Engineer: How does an antibody cover exposed hydrophobic side chains when a cluster of glutamates sits right beside them? That is the problem at this site on the molybdopterin synthase sulfur carrier subunit.

The target is: MIRVLLFAHLKEQLNRSELTIEREKMTVKDLKEELEKTYLLSQAASLMIAVNEEFVTDQEVIRAGDVVALIPPVSGG

The starting Fv is: VH: EVQLVQSGAEVKKPGSSVKVSCKASGYNFTRYELHWVRQAPGQGLEWIGYIIPLFGVIKYAQKFQGRVTLTSDKSTSTAYMELSSLRSEDTAVYYCARFEITTSSFPVWGQGTTVTVSS VL: DIQMTQSPSSLSASVGDRVTITCRASEHDDTYVSWYQQKPGKVPKLLIYNTNKLEEGVPSRFSGSGSGTDFTLTISSLQPEDVATYYCQHGYYLPATFGQGTRLEIK

Predicted structure:
Amino acid sequence: MIRVLLFAHLKEQLNRSELTIEREKMTVKDLKEELEKTYLLSQAASLMIAVNEEFVTDQEVIRAGDVVALIPPVSGG
Amino acid sequence: EVQLVQSGAEVKKPGSSVKVSCKASGYNFTRYELHWVRQAPGQGLEWIGYIIPLFGVIKYAQKFQGRVTLTSDKSTSTAYMELSSLRSEDTAVYYCARFEITTSSFPVWGQGTTVTVSS
Amino acid sequence: DIQMTQSPSSLSASVGDRVTITCRASEHDDTYVSWYQQKPGKVPKLLIYNTNKLEEGVPSRFSGSGSGTDFTLTISSLQPEDVATYYCQHGYYLPATFGQGTRLEIK
């Protein structure tokens, strides 16, 4: 179970504070693609992603039990 | 143990620049937001900006835009804050602090660097 | 930007008193607040995060509460070592915003 935490305008856009993804593992890139397709976040590719408090790149792997944070790019404030 | 160790006190003249360092240890330096906050004598905490070294992402408070530059050196796990065109009101203690995303807070602070701007 | 306004600006109380410090956000009721203690000549110390969660190693006489725009730090029984300035901080909105501080003294 992967927990995905939402911040800033993403909370309002999805009307929730978190998502749960039932996978054993996925890359950060896979997550961004799923956010675009399943949750209709059209600019998910520009999100910064943190896993267990640490920012990670698109090639890194997320595993069951990880906590993932979606950090929008800085343009709002 | 997570630690942030800052450079020593500085005395500067108006119009000059200061560069404060913050050496990190005990964690993956590039993977966290590192923020800078200052405190003038007898005053509150004032946010300056942050850097995420992994991505080279930097944001400045509007008040400091154009005068502050945040950089980092990944090989030494050291962040830098440079403030230019110094004025007497820039006299303050300057802190670096590591941001924790899930708690939205600063549990770890550097010891502070006193910068005094006087003629 | 979100402004955080603390009250009172200063406060004097006796050992054993219940002390309450408030913090009001200028906008929005969807946020969390952190509270910091700063003693003279020391760095700020995190006491409370996520509005009501006690940081490890912080005495249980400290507690936090609030929702919407109104947040409170409470010291259930003031101790001499609690003399400090207290700051609230808005959650994850940039720029990070601190209240102006509340100076707490012992009578």

Analyst: Every structure and outcome here is predicted, with no binding measurements behind it. Numbering is sequential along each chain; H: and L: mark the heavy and light chains, and target residues have no prefix.

Initially, CDR-H2 covers M48, F55 and V56, while CDR-H1 meets E54 and E60. CDR-H3 lies against F7 and E53, and CDR-L3 reaches A8 and I71. Each variant is built on the template, the best design so far.

Engineer: What do H:Y32K, H:I101Y and L:H28K do?

Analyst: The prediction is essentially unchanged, so the template stays. H:K32 trades the tyrosine's packing and E54 hydrogen bond for a bond to the E53 backbone. H:Y101 reaches A50, A69 and I71 but leaves F55, and L:28 makes no lasting contact either way. These exchanges may cancel.

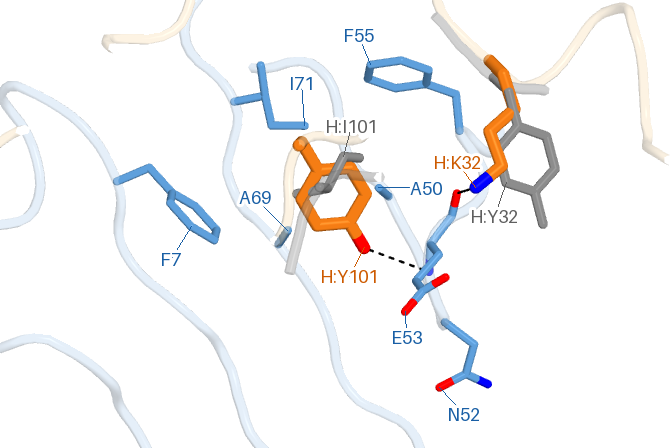
H:I101Y and H:Y32K near F7, E53 and I71, with old side chains gray, new ones orange and target residues blue. These views use one predicted model apiece and draw its polar contacts as dashes; a bond that most other predictions lack is treated as absent in the text.

Engineer: And H:Y32H with L:Y93N?

Analyst: Again no clear change, and neither is kept. Histidine still lies against E53 and E54, bonding to the E53 backbone instead of E54, so it may be a fair stand-in for tyrosine. L:N93 only grazes A8, where the ring used to rest.

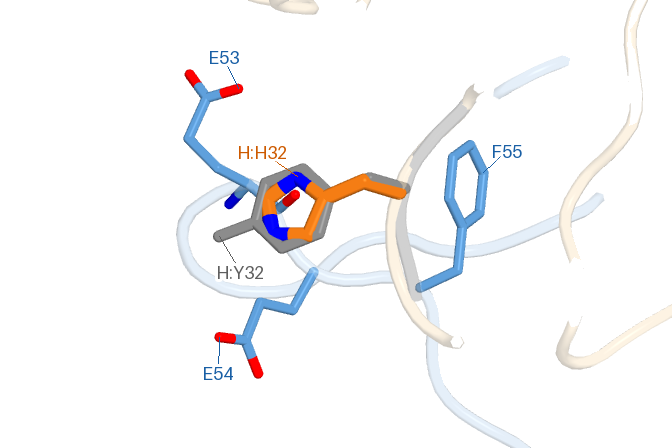
H:Y32H beside E53, E54 and F55.

Engineer: How about H:Y50W, H:I52F and H:E100D?

Analyst: A large predicted loss. The variant cannot be placed reliably, so its contacts are unknown. In the template, H:I52 fits against M48 and F55 while H:Y50 skims V74. Enlarging both could crowd CDR-H2, and aspartate retains the negative charge that sat near E53.

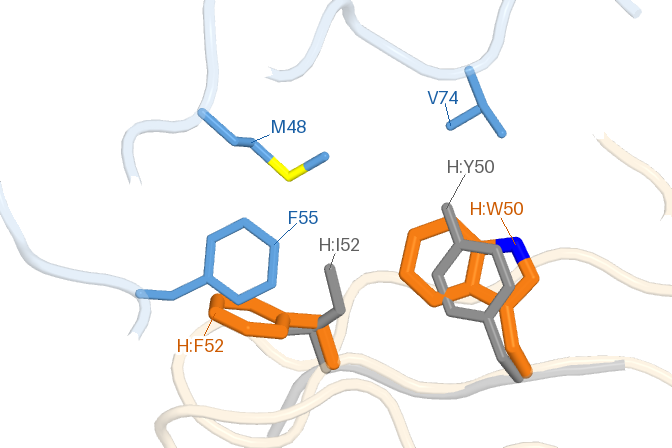
H:I52F and H:Y50W overlaid on the template's pose, near M48, F55 and V74.

Engineer: What comes of H:Y50F, H:L54I and H:I101N?

Analyst: This also brings a large predicted loss, with no dependable binding geometry. H:I101 normally touches F7 and F55, rings that polar asparagine probably suits poorly. Altered branching at H:54 or the missing hydroxyl at H:50 could contribute too.

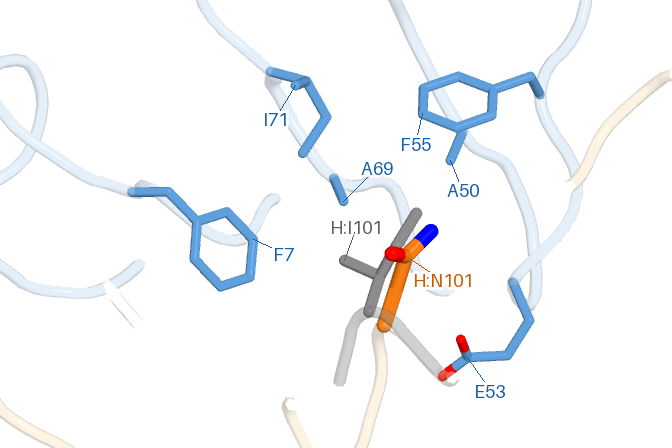
H:I101N superimposed on the template's pose, beside F7, E53 and F55.

Engineer: Suppose H:I52F is paired with H:L54R?

Analyst: The predicted loss is large, and the placement is again uncertain. The original aliphatic pair covers M48, F55, V56 and T57, where extra bulk and charge may fit badly. H:I52F recurs in losing variants, but never alone.

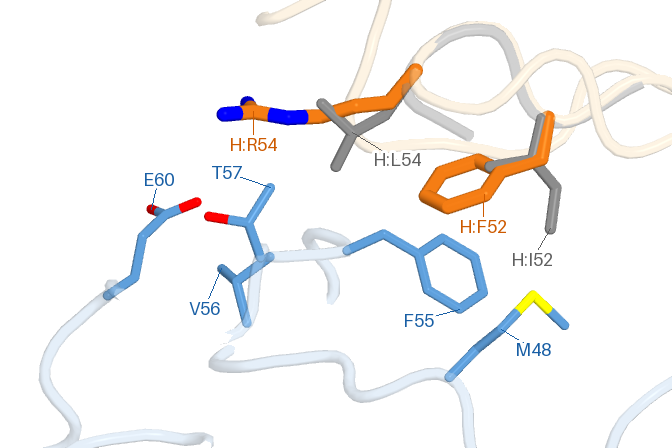
H:L54R and H:I52F laid onto the template's pose, near M48, F55 and V56.

Engineer: What about H:E100R and L:Y32E?

Analyst: A predicted gain, and both enter the template. H:E100 in CDR-H3 held a negative charge close to E53. Arginine hardly contacts that glutamate, so relief of repulsion is a likelier explanation than a new bond. L:32 has no stable contact before or after, though its share cannot be separated. L:Y92 also leaves F7.

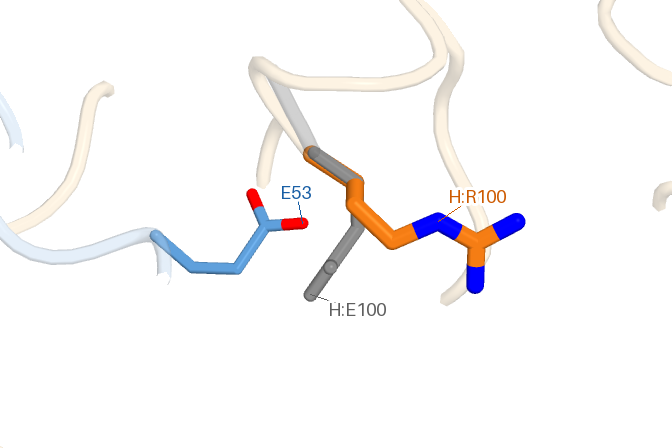
H:E100R next to E53.

Engineer: How do H:R31K, H:L54M and L:Y92M fare?

Analyst: They come out about level and are not kept. Lysine preserves the backbone-to-backbone bond with F55 and forms a salt bridge to E54 in place of E60. H:M54 still covers F55 and V56, though not T57, while L:M92 loosens from A8. Conserving charge at H:31 and hydrophobicity at H:54 may be enough.

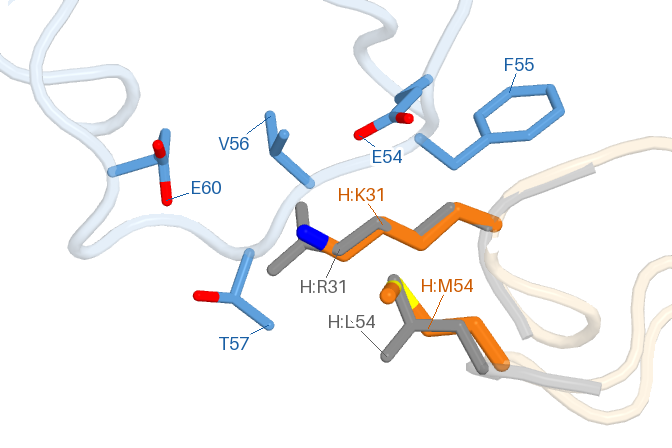
H:R31K and H:L54M with E54, F55, V56 and E60.

Engineer: And H:L54P with L:Y93F?

Analyst: That pair gives a large predicted loss. Proline touches F55 but gives up V56 and T57, and L:F93 holds A8 without I71. Elsewhere, H:I101 leaves F7, and H:R31 exchanges a bond to the F55 backbone for an E54 salt bridge. Proline's constrained backbone may distort CDR-H2.

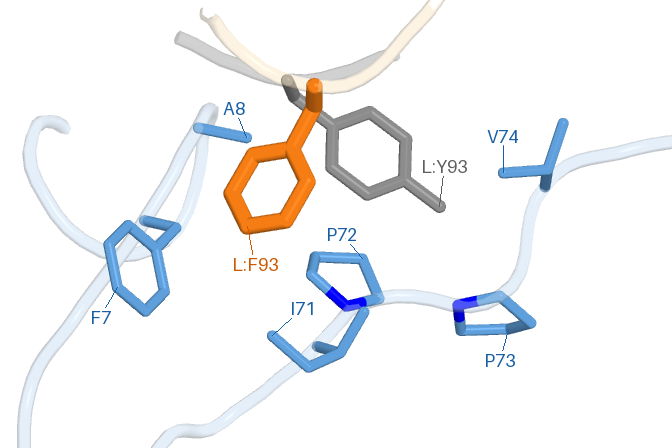
L:Y93F near A8, I71 and V74.

Engineer: What happens with H:F55L and H:I101V?

Analyst: The result is a predicted gain, and both carry forward. H:L55 covers M48 and F55 as the ring did. H:V101 shifts from F7 and F55 to I71 and loses its backbone bond to E53, while H:R100 settles against E53 and H:L54 leaves F55. Smaller hydrophobic residues may seat the loops better, but the contacts offer no clear explanation.

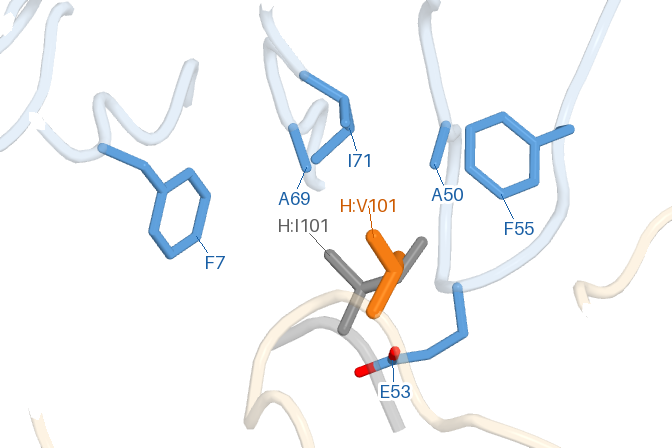
H:I101V among F7, E53, F55 and I71.

Engineer: Where do H:N28T, H:Y32Q and L:L94G lead?

Analyst: To a predicted loss. H:T28 retains a hydrogen bond to E54 but not the packing. H:Q32 bonds to the E53 backbone, giving up the ring's contacts with both glutamates, and L:G94 loses leucine's contact with V74. The combined thinning of the interface is a plausible cause.

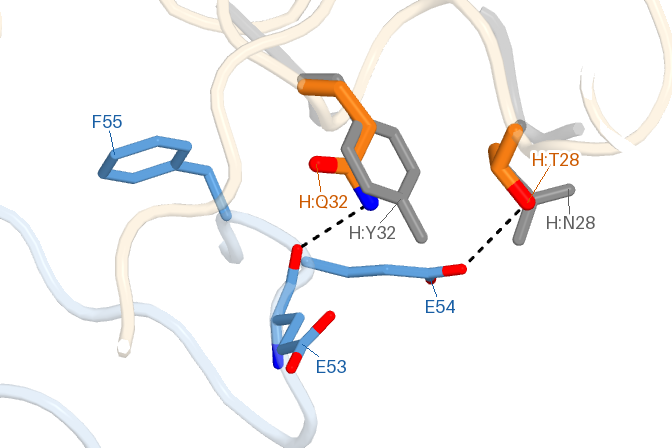
H:Y32Q and H:N28T beside E53 and E54.

Engineer: What is the effect of H:R31G plus H:I52N?

Analyst: Another predicted loss. Glycine keeps the backbone bond to F55 but cannot form arginine's salt bridges with E54 and E60. H:N52 touches F55 but not M48, and H:Y32 loses its E54 hydrogen bond. Both charge pairing and hydrophobic cover seem to suffer.

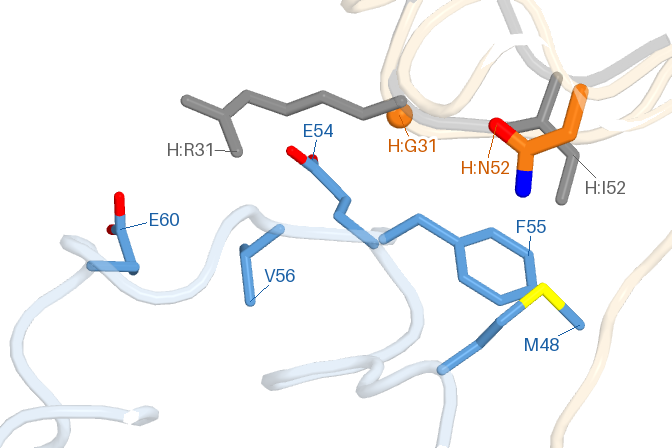
H:R31G and H:I52N with M48, E54, F55 and E60.

Engineer: How about H:Y32V, H:E33R and H:V57Y?

Analyst: A large loss is predicted. Valine scarcely reaches E53, and H:N28 also lets go of E54. H:R33 only brushes F55, where glutamate packed, while H:Y57 keeps the M48 contact. New backbone bonds from CDR-H3 to E53 apparently cannot offset the looser CDR-H1.

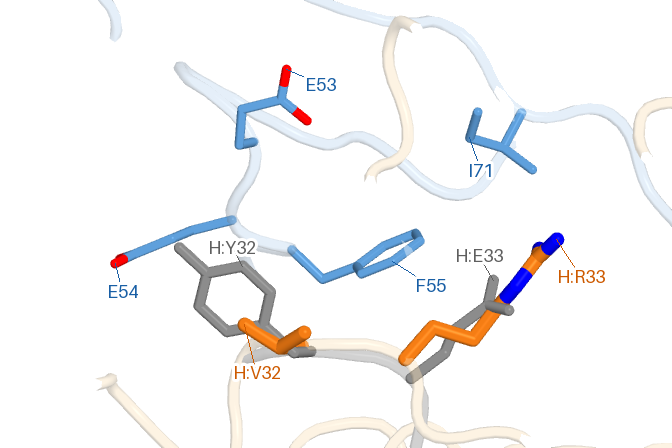
H:Y32V and H:E33R near E53, E54, F55 and I71.

Engineer: And H:R31F with L:L94F?

Analyst: These produce a large predicted loss, with no trustworthy pose to inspect. Phenylalanine cannot replace the H:R31 salt bridges, and a ring at L:94 might crowd V74. Either substitution could be responsible.

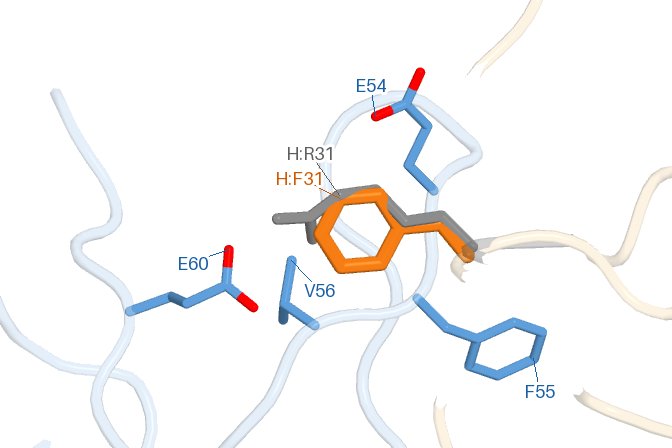
H:R31F overlaid on the template's pose, near E54, F55 and E60.

Engineer: What do H:Y32W, H:R100K and L:Y93R give?

Analyst: No appreciable predicted change, so the template stands. Tryptophan covers E53 and E54 without tyrosine's hydrogen bond, and lysine rests on E53 as arginine did. L:R93 loses only a marginal contact with A8. The main chemistry appears preserved.

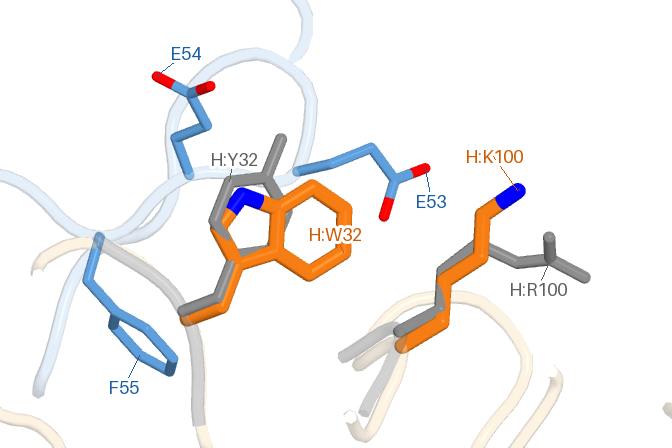
H:Y32W and H:R100K beside E53 and E54.

Engineer: What about H:E33A, L:Y93G and L:P95L?

Analyst: Together they yield a predicted gain and are kept. L:L95 reaches V74, whereas proline had no steady partner. L:G93 makes only glancing contacts, but L:L94 now meets M48 and F55, and L:Y92 bonds to the backbone of target H9. Adding glycine and removing proline may let CDR-L3 settle closer. H:A33 largely releases F55 but removes a negative charge facing an acidic target. The gain comes even though H:N28 leaves E54 and H:R31 loses a bond to F55.

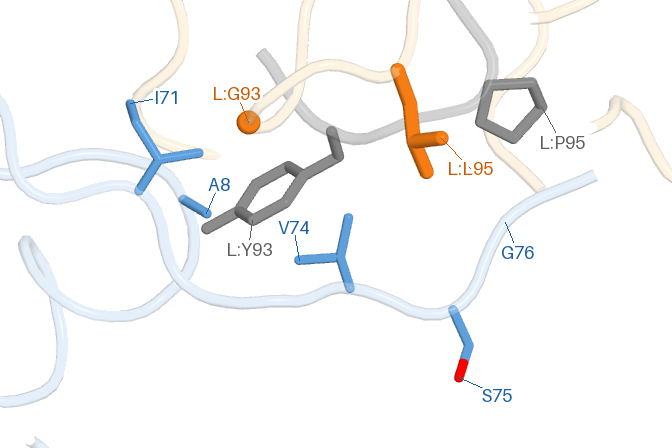
L:Y93G and L:P95L near A8, I71 and V74, with the previous binder laid onto the new pose.

Engineer: Which design is best overall?

Analyst: That last variant, a large predicted gain over the start, with a confidently modelled interface. It carries H:E33A, H:F55L, H:E100R, H:I101V, L:Y32E, L:Y93G and L:P95L.

Its sequence is: VH: EVQLVQSGAEVKKPGSSVKVSCKASGYNFTRYALHWVRQAPGQGLEWIGYIIPLLGVIKYAQKFQGRVTLTSDKSTSTAYMELSSLRSEDTAVYYCARFRVTTSSFPVWGQGTTVTVSS VL: DIQMTQSPSSLSASVGDRVTITCRASEHDDTEVSWYQQKPGKVPKLLIYNTNKLEEGVPSRFSGSGSGTDFTLTISSLQPEDVATYYCQHGYGLLATFGQGTRLEIK

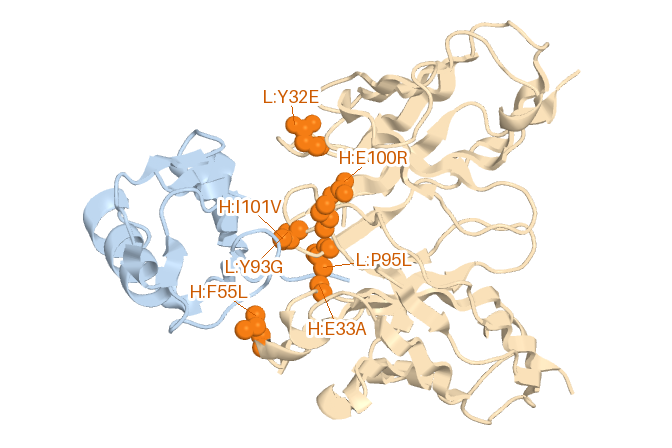
The final complex, target pale blue and binder pale orange, with side chains that differ from the start as orange spheres.

Engineer: So what does this target want from a binder?

Analyst: Since the substitutions come in groups, individual preferences are inferences. Along the acidic edge, the predictions favor arginine or lysine at H:31 and H:100, and a ring at H:32 across E53 and E54, with H:T102 hydrogen-bonding to E53.

Over M48, F55, V56, I71 and V74, they favor moderately sized aliphatic side chains at H:52, H:54, H:55, H:101, L:94 and L:95, with L:Y92 covering target A8 and H9. They argue against an acid at H:100, removing the charge at H:31, aromatic bulk at H:52, proline or arginine at H:54, and asparagine at H:52 or H:101.